The starting design was a 70-residue minibinder built from three helices, set against a bacterial DUF3304 domain-containing protein. The binding effects described here were predicted by scoring interfaces that were themselves model-generated, so neither structures nor outcomes were measured.

Target sequence: MIDTMKRHWLKLLGAALMGGCAQAQPAGRAVTTVTFNYTDRYLGDIAVDGAWTGGADAFGMGGGAEGLLAPSDPSRKAVLHVRWVVADIYDVASNTYSRRPDEPRTAEVPVAWPYPTSPGYLVLHFYPDGHVEAELEADRPKRRIPPPPGYHR
Starting binder sequence: DDEFLEEIEKLMKELFKKFFKKGNFDKSKIYKEFLHEYKEKFGDVDDDDKIKFAKQFYKFYKEFKELNKQ

The predicted pose of the binder on its target:
Amino acid sequence: MIDTMKRHWLKLLGAALMGGCAQAQPAGRAVTTVTFNYTDRYLGDIAVDGAWTGGADAFGMGGGAEGLLAPSDPSRKAVLHVRWVVADIYDVASNTYSRRPDEPRTAEVPVAWPYPTSPGYLVLHFYPDGHVEAELEADRPKRRIPPPPGYHR
Amino acid sequence: DDEFLEEIEKLMKELFKKFFKKGNFDKSKIYKEFLHEYKEKFGDVDDDDKIKFAKQFYKFYKEFKELNKQ
């Protein structure tokens, strides 16, 4: 047991110097996901390349997946595998959801060119017709579509 | 900041226990309920806070699921 501790100490020093092969450095820069929901449906169980990023209220936003890396090769267009669930329908006037059967959805979503030099965010936009758009942003992303009149969330 | 995270963890774990007892331990439904409960307790969910929630939620969801073998 004592010899094991001494070896761990020496390995820690070596790992710090070599950067740790078992932890293989990410090929690119880690990004935070942001999801904008422009639909009147709750979007649940949103995942990007297997990284779960929560849900987004109707006309709202979500995000926060960990472990996603910005594309490292600017000459190659990245395509994301996005899954989500279209769920309850939101009524702005009453500020309430009505239950609807869950509708699982998937899409292959290209990441829009050009990529910023220092990306901080991977942004997904969910549109009412069901399509999804994605881009990398250096700065805090903003909504493309304002919420409807009477929305107060 | 550590106090805010503790309140969020407490709320998430309370909801995990609630849904576990109901026999419907569904990550997506629990997360939606978390967003609702958070708003009632702390006001409208700020955009900066929403970016943090999925990571913490998923971490605690997996930990709870492992401890309860579901």
């Amino acid at each position: 047991m004592i010899d094991t501790m001494k070896r761990h100490w020496l390995k820690l020093l070596g790992a710090a110097l070599m950067g740790g092969c078992a932890q293989a450095q990410p090929a690119g820069r880690a990004v935070t996901t942001v999801t904008f929901n422009y639909t009147d449906r709750y979007l649940g169980d949103i995942a990007v390349d297997g990284a779960w990023t929560g849900g987004a209220d109707a006309f709202g936003m979500g995000g926060g997946a960990e472990g996603l890396l910005a594309p490292s090769d600017p000459s190659r267009k990245a395509v994301l595998h996005v899954r989500w669930v279209v769920a309850d329908i939101y009524d702005v006037a009453s500020n309430t959801y009505s239950r609807r059967p869950d509708e699982p959805r998937t899409a292959e979503v290209p990441v829009a060119w050009p990529y910023p030099t220092s990306p901080g965010y991977l942004v997904l936009h969910f549109y009412p017709d069901g399509h999804v758009e994605a881009e990398l942003e250096a700065d805090r992303p903003k909504r493309r579509i304002p919420p409807p009149p009477g929305y107060h969330r | 900041d550590d106090e805010f995270l503790e309140e969020i963890e407490k709320l998430m774990k309370e909801l995990f226990k609630k849904f576990f007892k109901k026999g419907n331990f569904d990550k997506s439904k629990i997360y939606k309920e978390f967003l609702h409960e958070y708003k009632e307790k702390f006001g409208d969910v700020d955009d900066d806070d929403k970016i943090k929630f999925a990571k913490q939620f998923y971490k605690f969801y997996k930990e709870f699921k492992e401890l309860n073998k579901q």

The binder's second and third helices did most of the work. On helix 2, Lys27 formed a salt bridge with the target's Asp45 and lay against its Trp52, Ser28 also touched Asp45, and Tyr31 covered Trp52, Gly54 and Gly55. Further along, Lys32 paired with the target's Asp88 and rested on Tyr42 and Tyr97. On helix 3, Ile51 sat among Thr32, Val34 and Met61, while Ala54, Phe57 and Tyr58 gathered around Trp52. Asp44, in the loop between these helices, touched Arg153, and Asp48 formed a salt bridge with Arg140. Each round below changed the current lead, meaning the best design up to that point.

### Round 1: K27F/K55N

Two lysines were replaced. Lys27 on helix 2 held the target's Asp45 by a salt bridge and lay on Trp52; Lys55 on helix 3 only grazed Gly64 and Glu66. The K27F/K55N mutation was predicted to compromise affinity for the target severely, and the lead stayed as it was. The model found no dependable placement for this variant, so its new contacts cannot be read. One likely factor is that phenylalanine has no charge to offer Asp45, but the part played by K55N is unknown.

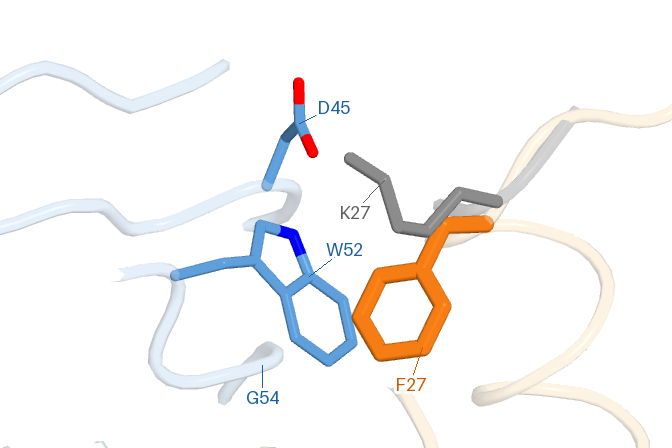
K27F near the target's Asp45 and Trp52, with the old side chain in gray, the new one in orange and the target's residues in blue. Here and below, any dashes link polar atoms that lie close in one sampled model; the text follows the consensus of the predictions, so the two can differ.

### Round 2: K27Y/D44A

Lys27 became tyrosine, and Asp44, the loop residue resting on the target's Arg153, became alanine. Carrying K27Y/D44A, the binder was probably a much weaker binder than the current lead, which was kept. Again no reliable docked arrangement emerged. Both mutations removed a charge that had faced an opposite charge on the target, which may explain the loss, though the two effects cannot be separated.

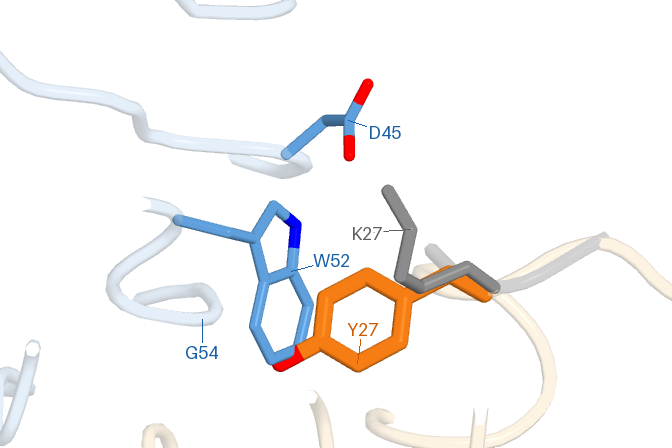
K27Y laid onto the earlier pose, near the target's Asp45 and Trp52.

### Round 3: K27D/I51V

This time Lys27 became aspartate, while Ile51, the helix 3 residue nestled among the target's Thr32, Val34 and Met61, was trimmed to valine. With K27D/I51V introduced, the predicted affinity of the binder for the target fell sharply, and the lead did not change. The modelled position was too uncertain to yield contacts. Aspartate would probably repel Asp45 where lysine had attracted it; whether the smaller valine also cost something was not isolated.

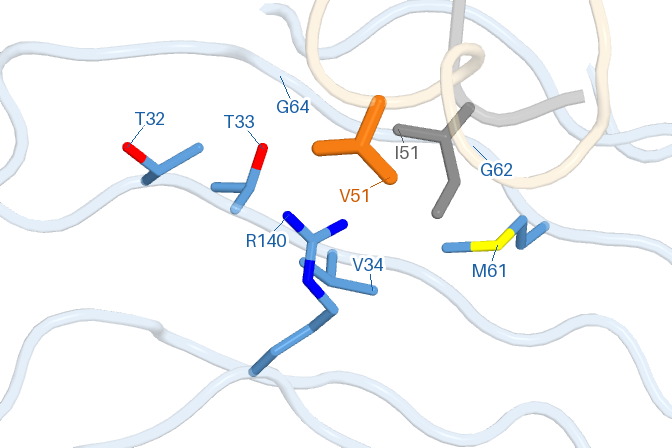
I51V near the target's Thr32, Val34 and Met61.

### Round 4: K32V

Lys32, on helix 2, formed a salt bridge with the target's Asp88 and lay against Tyr42 and Tyr97. It was changed alone, to valine. The K32V mutation was predicted to compromise affinity for the target by a wide margin, so it was not carried forward. The variant had no trustworthy placement. Valine is nonpolar and uncharged, so the likely reason is that Asp88 was left without its positive partner.

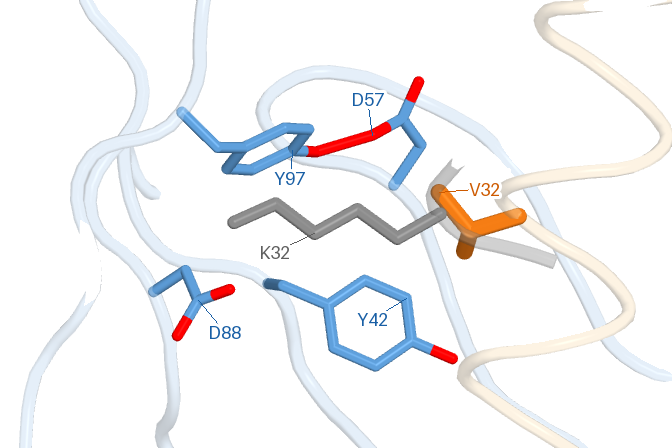
K32V near the target's Tyr42, Asp88 and Tyr97.

### Round 5: K55I

Lys55 returned, now changed alone and to isoleucine. In the lead it made only slight contact with the target's Gly64 and Glu66. Carrying K55I, the binder was probably a stronger binder than the running best, and it became the current lead. Ile55 settled against Gly64, Ala65 and Glu66, although Ile51 lost its contact with Val34. A nonpolar side chain probably suited the small, uncharged surface of Gly64 and Ala65 better than lysine did.

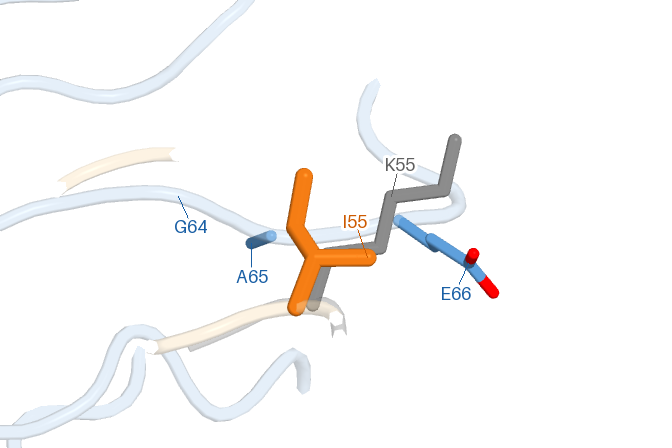
K55I beside the target's Gly64, Ala65 and Glu66.

### Round 6: L35H

Leu35, on helix 2, had only a light brush with the target's Asp57. Histidine took its place. With L35H introduced, the predicted affinity of the binder for the target dropped heavily, and the lead stood. Yet His35 lay on Tyr42 and Asp57 and hydrogen-bonded to Asp57, while Ser28 gained hydrogen bonds to Asp45 and Trp52. The binder had also shifted: Lys27 lost its salt bridge with Asp45, and Lys32 left Tyr97 and came close to the like-charged Arg99. The contacts, some gained and some lost, do not clearly explain so large a drop.

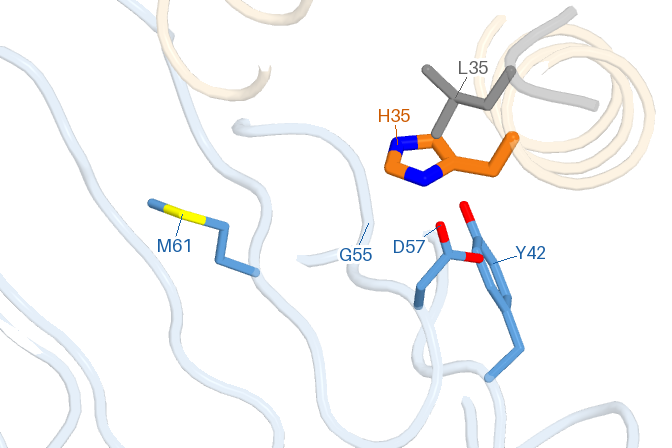
L35H near the target's Tyr42 and Asp57.

### Round 7: K27I/I55G

Lys27, still paired with Asp45 and lying on Trp52, also sat near the target's Arg83, a like charge. It became isoleucine, while Ile55, packed on Gly64, Ala65 and Glu66, became glycine. The K27I/I55G mutation was predicted to compromise affinity for the target greatly, and the lead was retained. Ile27 kept its contact with Trp52. The pose moved, Gly55 and Ala54 made backbone-to-backbone hydrogen bonds with Gly64 and Gly63, and Ile51 regained Val34. Glycine has no side chain to replace the packing of Ile55, a probable cost, but K27I may share the blame.

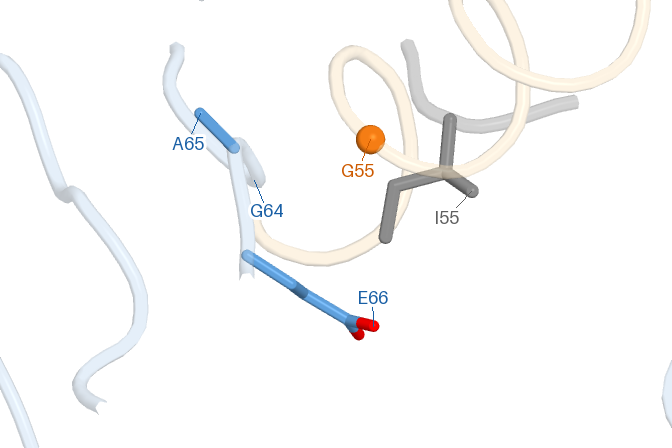
I55G beside the target's Gly64, Ala65 and Glu66.

### Round 8: K32R/H36Y

Two helix 2 residues changed together. Lys32 held Asp88 and lay on Tyr42 and Tyr97; His36, one turn along, had no lasting contact with the target. Carrying K32R/H36Y, the binder was probably a stronger binder than the current lead, and it took over that place. In a shifted pose, Arg32 formed salt bridges with Asp88 and Asp102 and stayed on Tyr42, though close to Arg99. Tyr36 hydrogen-bonded to Asp88 and packed on Asp88, Tyr97 and Arg99. Elsewhere, Glu33 formed a salt bridge with Arg99, Lys39 hydrogen-bonded to Asn95 and Asp44 to His152, while Lys27 lost its salt bridge with Asp45. The new charge pairs and aromatic contacts plausibly helped, but this round could not divide the credit.

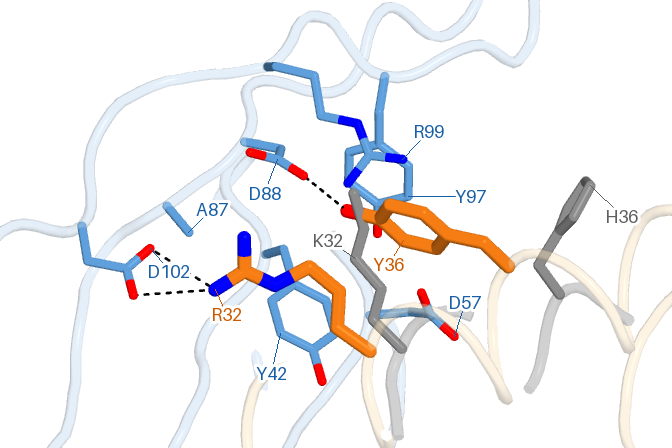
K32R/H36Y near the target's Tyr42, Asp88, Tyr97, Arg99 and Asp102.

### Round 9: R32W

Arg32, now bridging to the target's Asp88 and Asp102 and resting on Tyr42, was exchanged for tryptophan. With R32W introduced, the predicted affinity of the binder for the target fell steeply, and the mutation was dropped. The model could not place this variant convincingly. Tryptophan is large and aromatic but carries no charge, so it probably could not answer the two aspartates. That reading also fits the result with valine here.

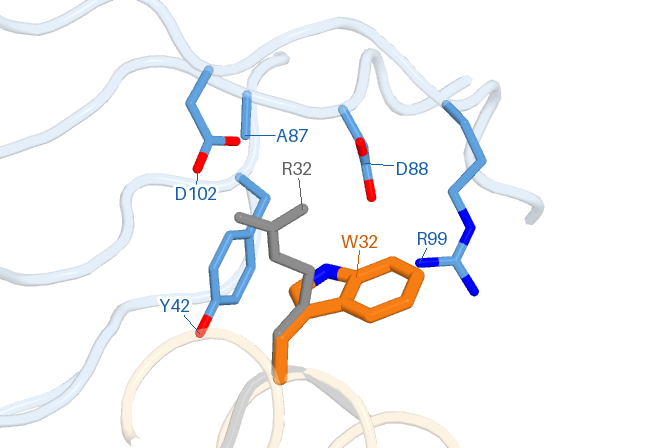
R32W laid onto the earlier pose, near the target's Tyr42, Asp88 and Asp102.

### Round 10: K27I/D44S

Lys27 now lay on Trp52 near Arg83, without its former salt bridge, and became isoleucine. Asp44, which hydrogen-bonded to the target's His152 and packed on His152 and Arg153, became serine. The K27I/D44S mutation was predicted to compromise affinity for the target, and the lead held. Ile27 stayed on Trp52, and Ser28 gained a hydrogen bond to the backbone of Asp45, but Ser44 had only a trace of contact with Arg153. Losing a negative charge beside that arginine may have mattered, though K27I was not tested separately.

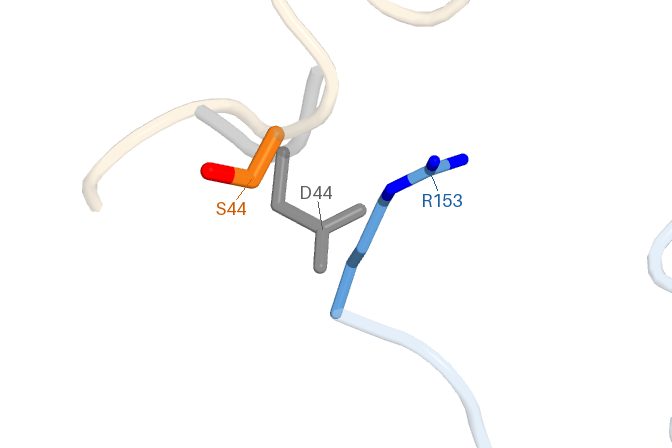
D44S near the target's Arg153.

### Round 11: S28V

Ser28, near the start of helix 2, packed on the target's Asp45 and was replaced by valine. Carrying S28V, the binder was probably no different a binder from the running best, so the lead was left unchanged. Val28 still packed on Asp45. Lys39 gained a hydrogen bond and packing with Tyr90, while Asp44 lost its hydrogen bond to His152. Serine and valine are both small, which may be why the exchange mattered so little.

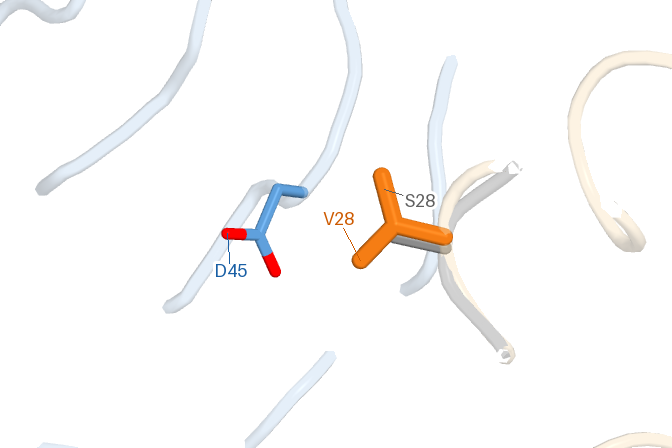
S28V near the target's Asp45.

### Round 12: K50I

Lys50, on helix 3, formed a salt bridge with the target's Asp57 but sat near the like-charged Arg153. It was changed to isoleucine. With K50I introduced, the predicted affinity of the binder for the target rose, and this variant became the current lead. The pose shifted, Ile50 packed on Met61, and Lys39 lost its hydrogen bond to Asn95. Isoleucine and methionine are both nonpolar, so this packing probably outweighed the lost salt bridge.

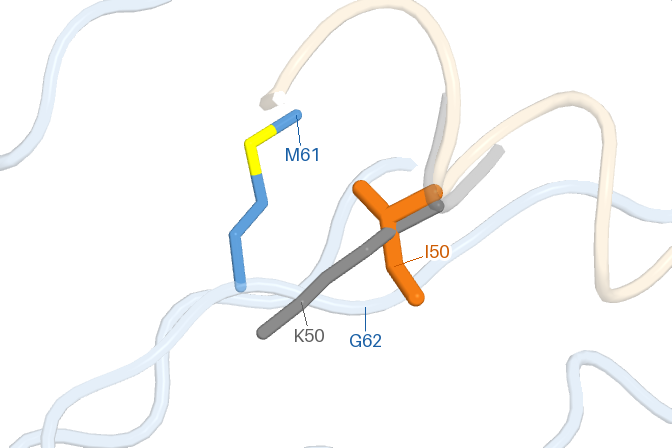
K50I near the target's Met61 and Gly62.

### Round 13: F60Y

Phe60, on helix 3, came only marginally into contact with the target's His8. Tyrosine replaced it, adding a hydroxyl group to the ring. The F60Y mutation was predicted to spare affinity for the target, and the lead was not replaced. Tyr60 had no lasting contact with the target. With so little contact to lose, a small change in polarity probably had little effect.

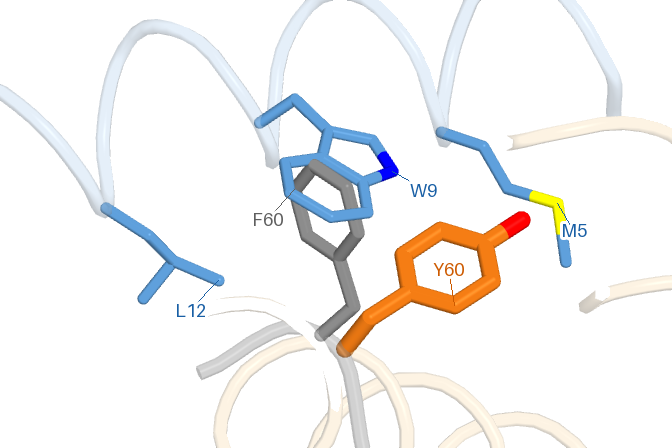
F60Y near the target's Met5, Trp9 and Leu12.

### Round 14: R32K

Arg32, which bridged to Asp88 and Asp102, lay on Tyr42 and sat near Arg99, was turned back to lysine, with Tyr36 left in place. Carrying R32K, the binder was probably no different a binder from the current lead, which was kept. Lys32 retained the salt bridge with Asp88, packed on Asp88 and Tyr42 and remained near Arg99, but no longer reached Asp102. Gln56 also gained contact with Leu13. Keeping a positive charge opposite Asp88 was probably enough.

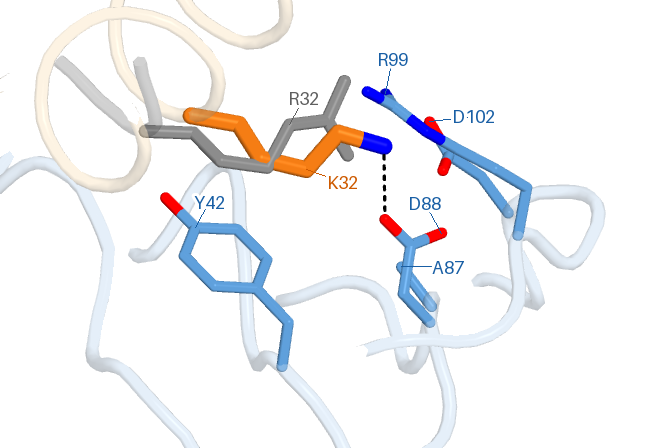
R32K near the target's Tyr42, Asp88, Arg99 and Asp102.

### Round 15: E9K/K41L

Glu9, on helix 1, packed on the target's Trp9, whereas Lys41, at the end of helix 2, had no settled contact. They became lysine and leucine. With E9K/K41L introduced, the predicted affinity of the binder for the target fell drastically, and the lead survived. No pose was secure enough to interpret. The known contacts do not explain the size of the drop, nor show which mutation caused it.

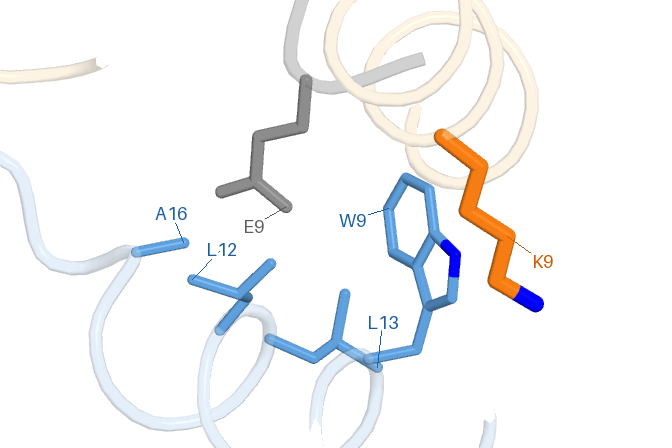
E9K laid onto the earlier pose, near the target's Trp9, Leu12 and Leu13.

### Round 16: F53G

Phe53, on helix 3, had no stable contact with the target and was cut back to glycine. The F53G mutation was predicted to compromise affinity for the target profoundly, and the lead was unchanged. Gly53 touched nothing on the target either, but the pose shifted: Ser28 gained a hydrogen bond to the backbone of Asp45, Ile51 packed on Arg140, and Lys27 moved away from Arg83. Direct contacts do not account for the loss. Glycine is flexible and has no side chain, so the helix itself may have been weakened.

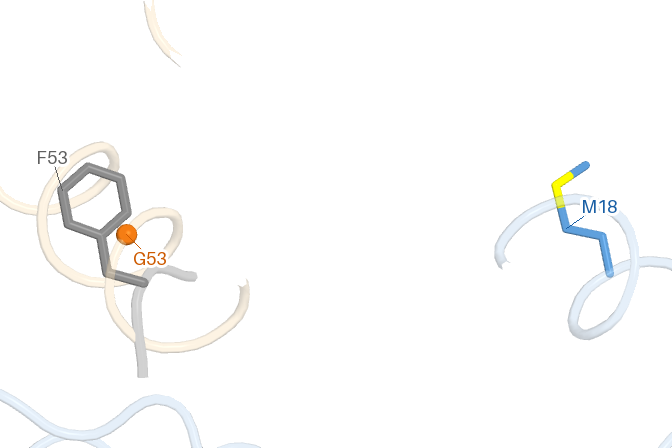
F53G with the target's Met18.

### The final design and its lessons

The overall best was the lead from Round 12, carrying K32R, H36Y, K50I and K55I. It was predicted to bind far more strongly than the starting design, though whether it really binds is unknown.

Final binder sequence: DDEFLEEIEKLMKELFKKFFKKGNFDKSKIYREFLYEYKEKFGDVDDDDIIKFAIQFYKFYKEFKELNKQ

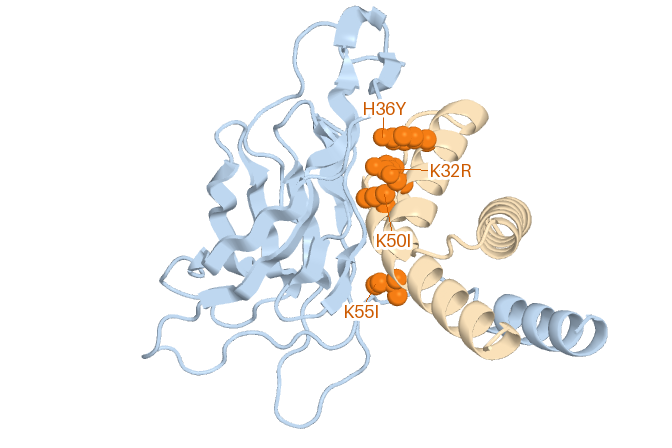
The whole final complex, with the target in pale blue, the binder in pale orange and the changed side chains as orange spheres.

The predictions favored a binder that matched two different kinds of surface. Opposite the target's Asp88, position 32 needed a positive charge: lysine and arginine were predicted to serve equally well in the late lead, while valine and tryptophan failed badly. Position 36 appeared to suit tyrosine, which can both stack and hydrogen-bond. It arrived together with K32R, but the even result of R32K hints that Tyr36 brought much of that gain.

Around the target's Met61, Gly64 and Ala65, the predictions favored nonpolar side chains. Isoleucine improved on lysine at both 50 and 55, each tested alone, and glycine at 55 coincided with a large loss. Ile51 is best kept too, though its trimming to valine was tested only alongside K27D.

Lys27 deserves caution. Phenylalanine, tyrosine, aspartate and isoleucine all appeared in weaker designs, but always with a second mutation. The same doubt covers Asp44, near Arg153, where alanine and serine were tried only with changes at 27. Leu35 should not become histidine, and Phe53 should not become glycine, even though it does not touch the target. Positions 28 and 60 tolerated the single changes tried. Tyr31, Phe57 and Tyr58, which cover Trp52, were never varied, so their importance is only suggested by their contacts. In short, the predictions favor positive charge toward Asp88, nonpolar packing around Met61 and Ala65, and care with the residues that support the helices.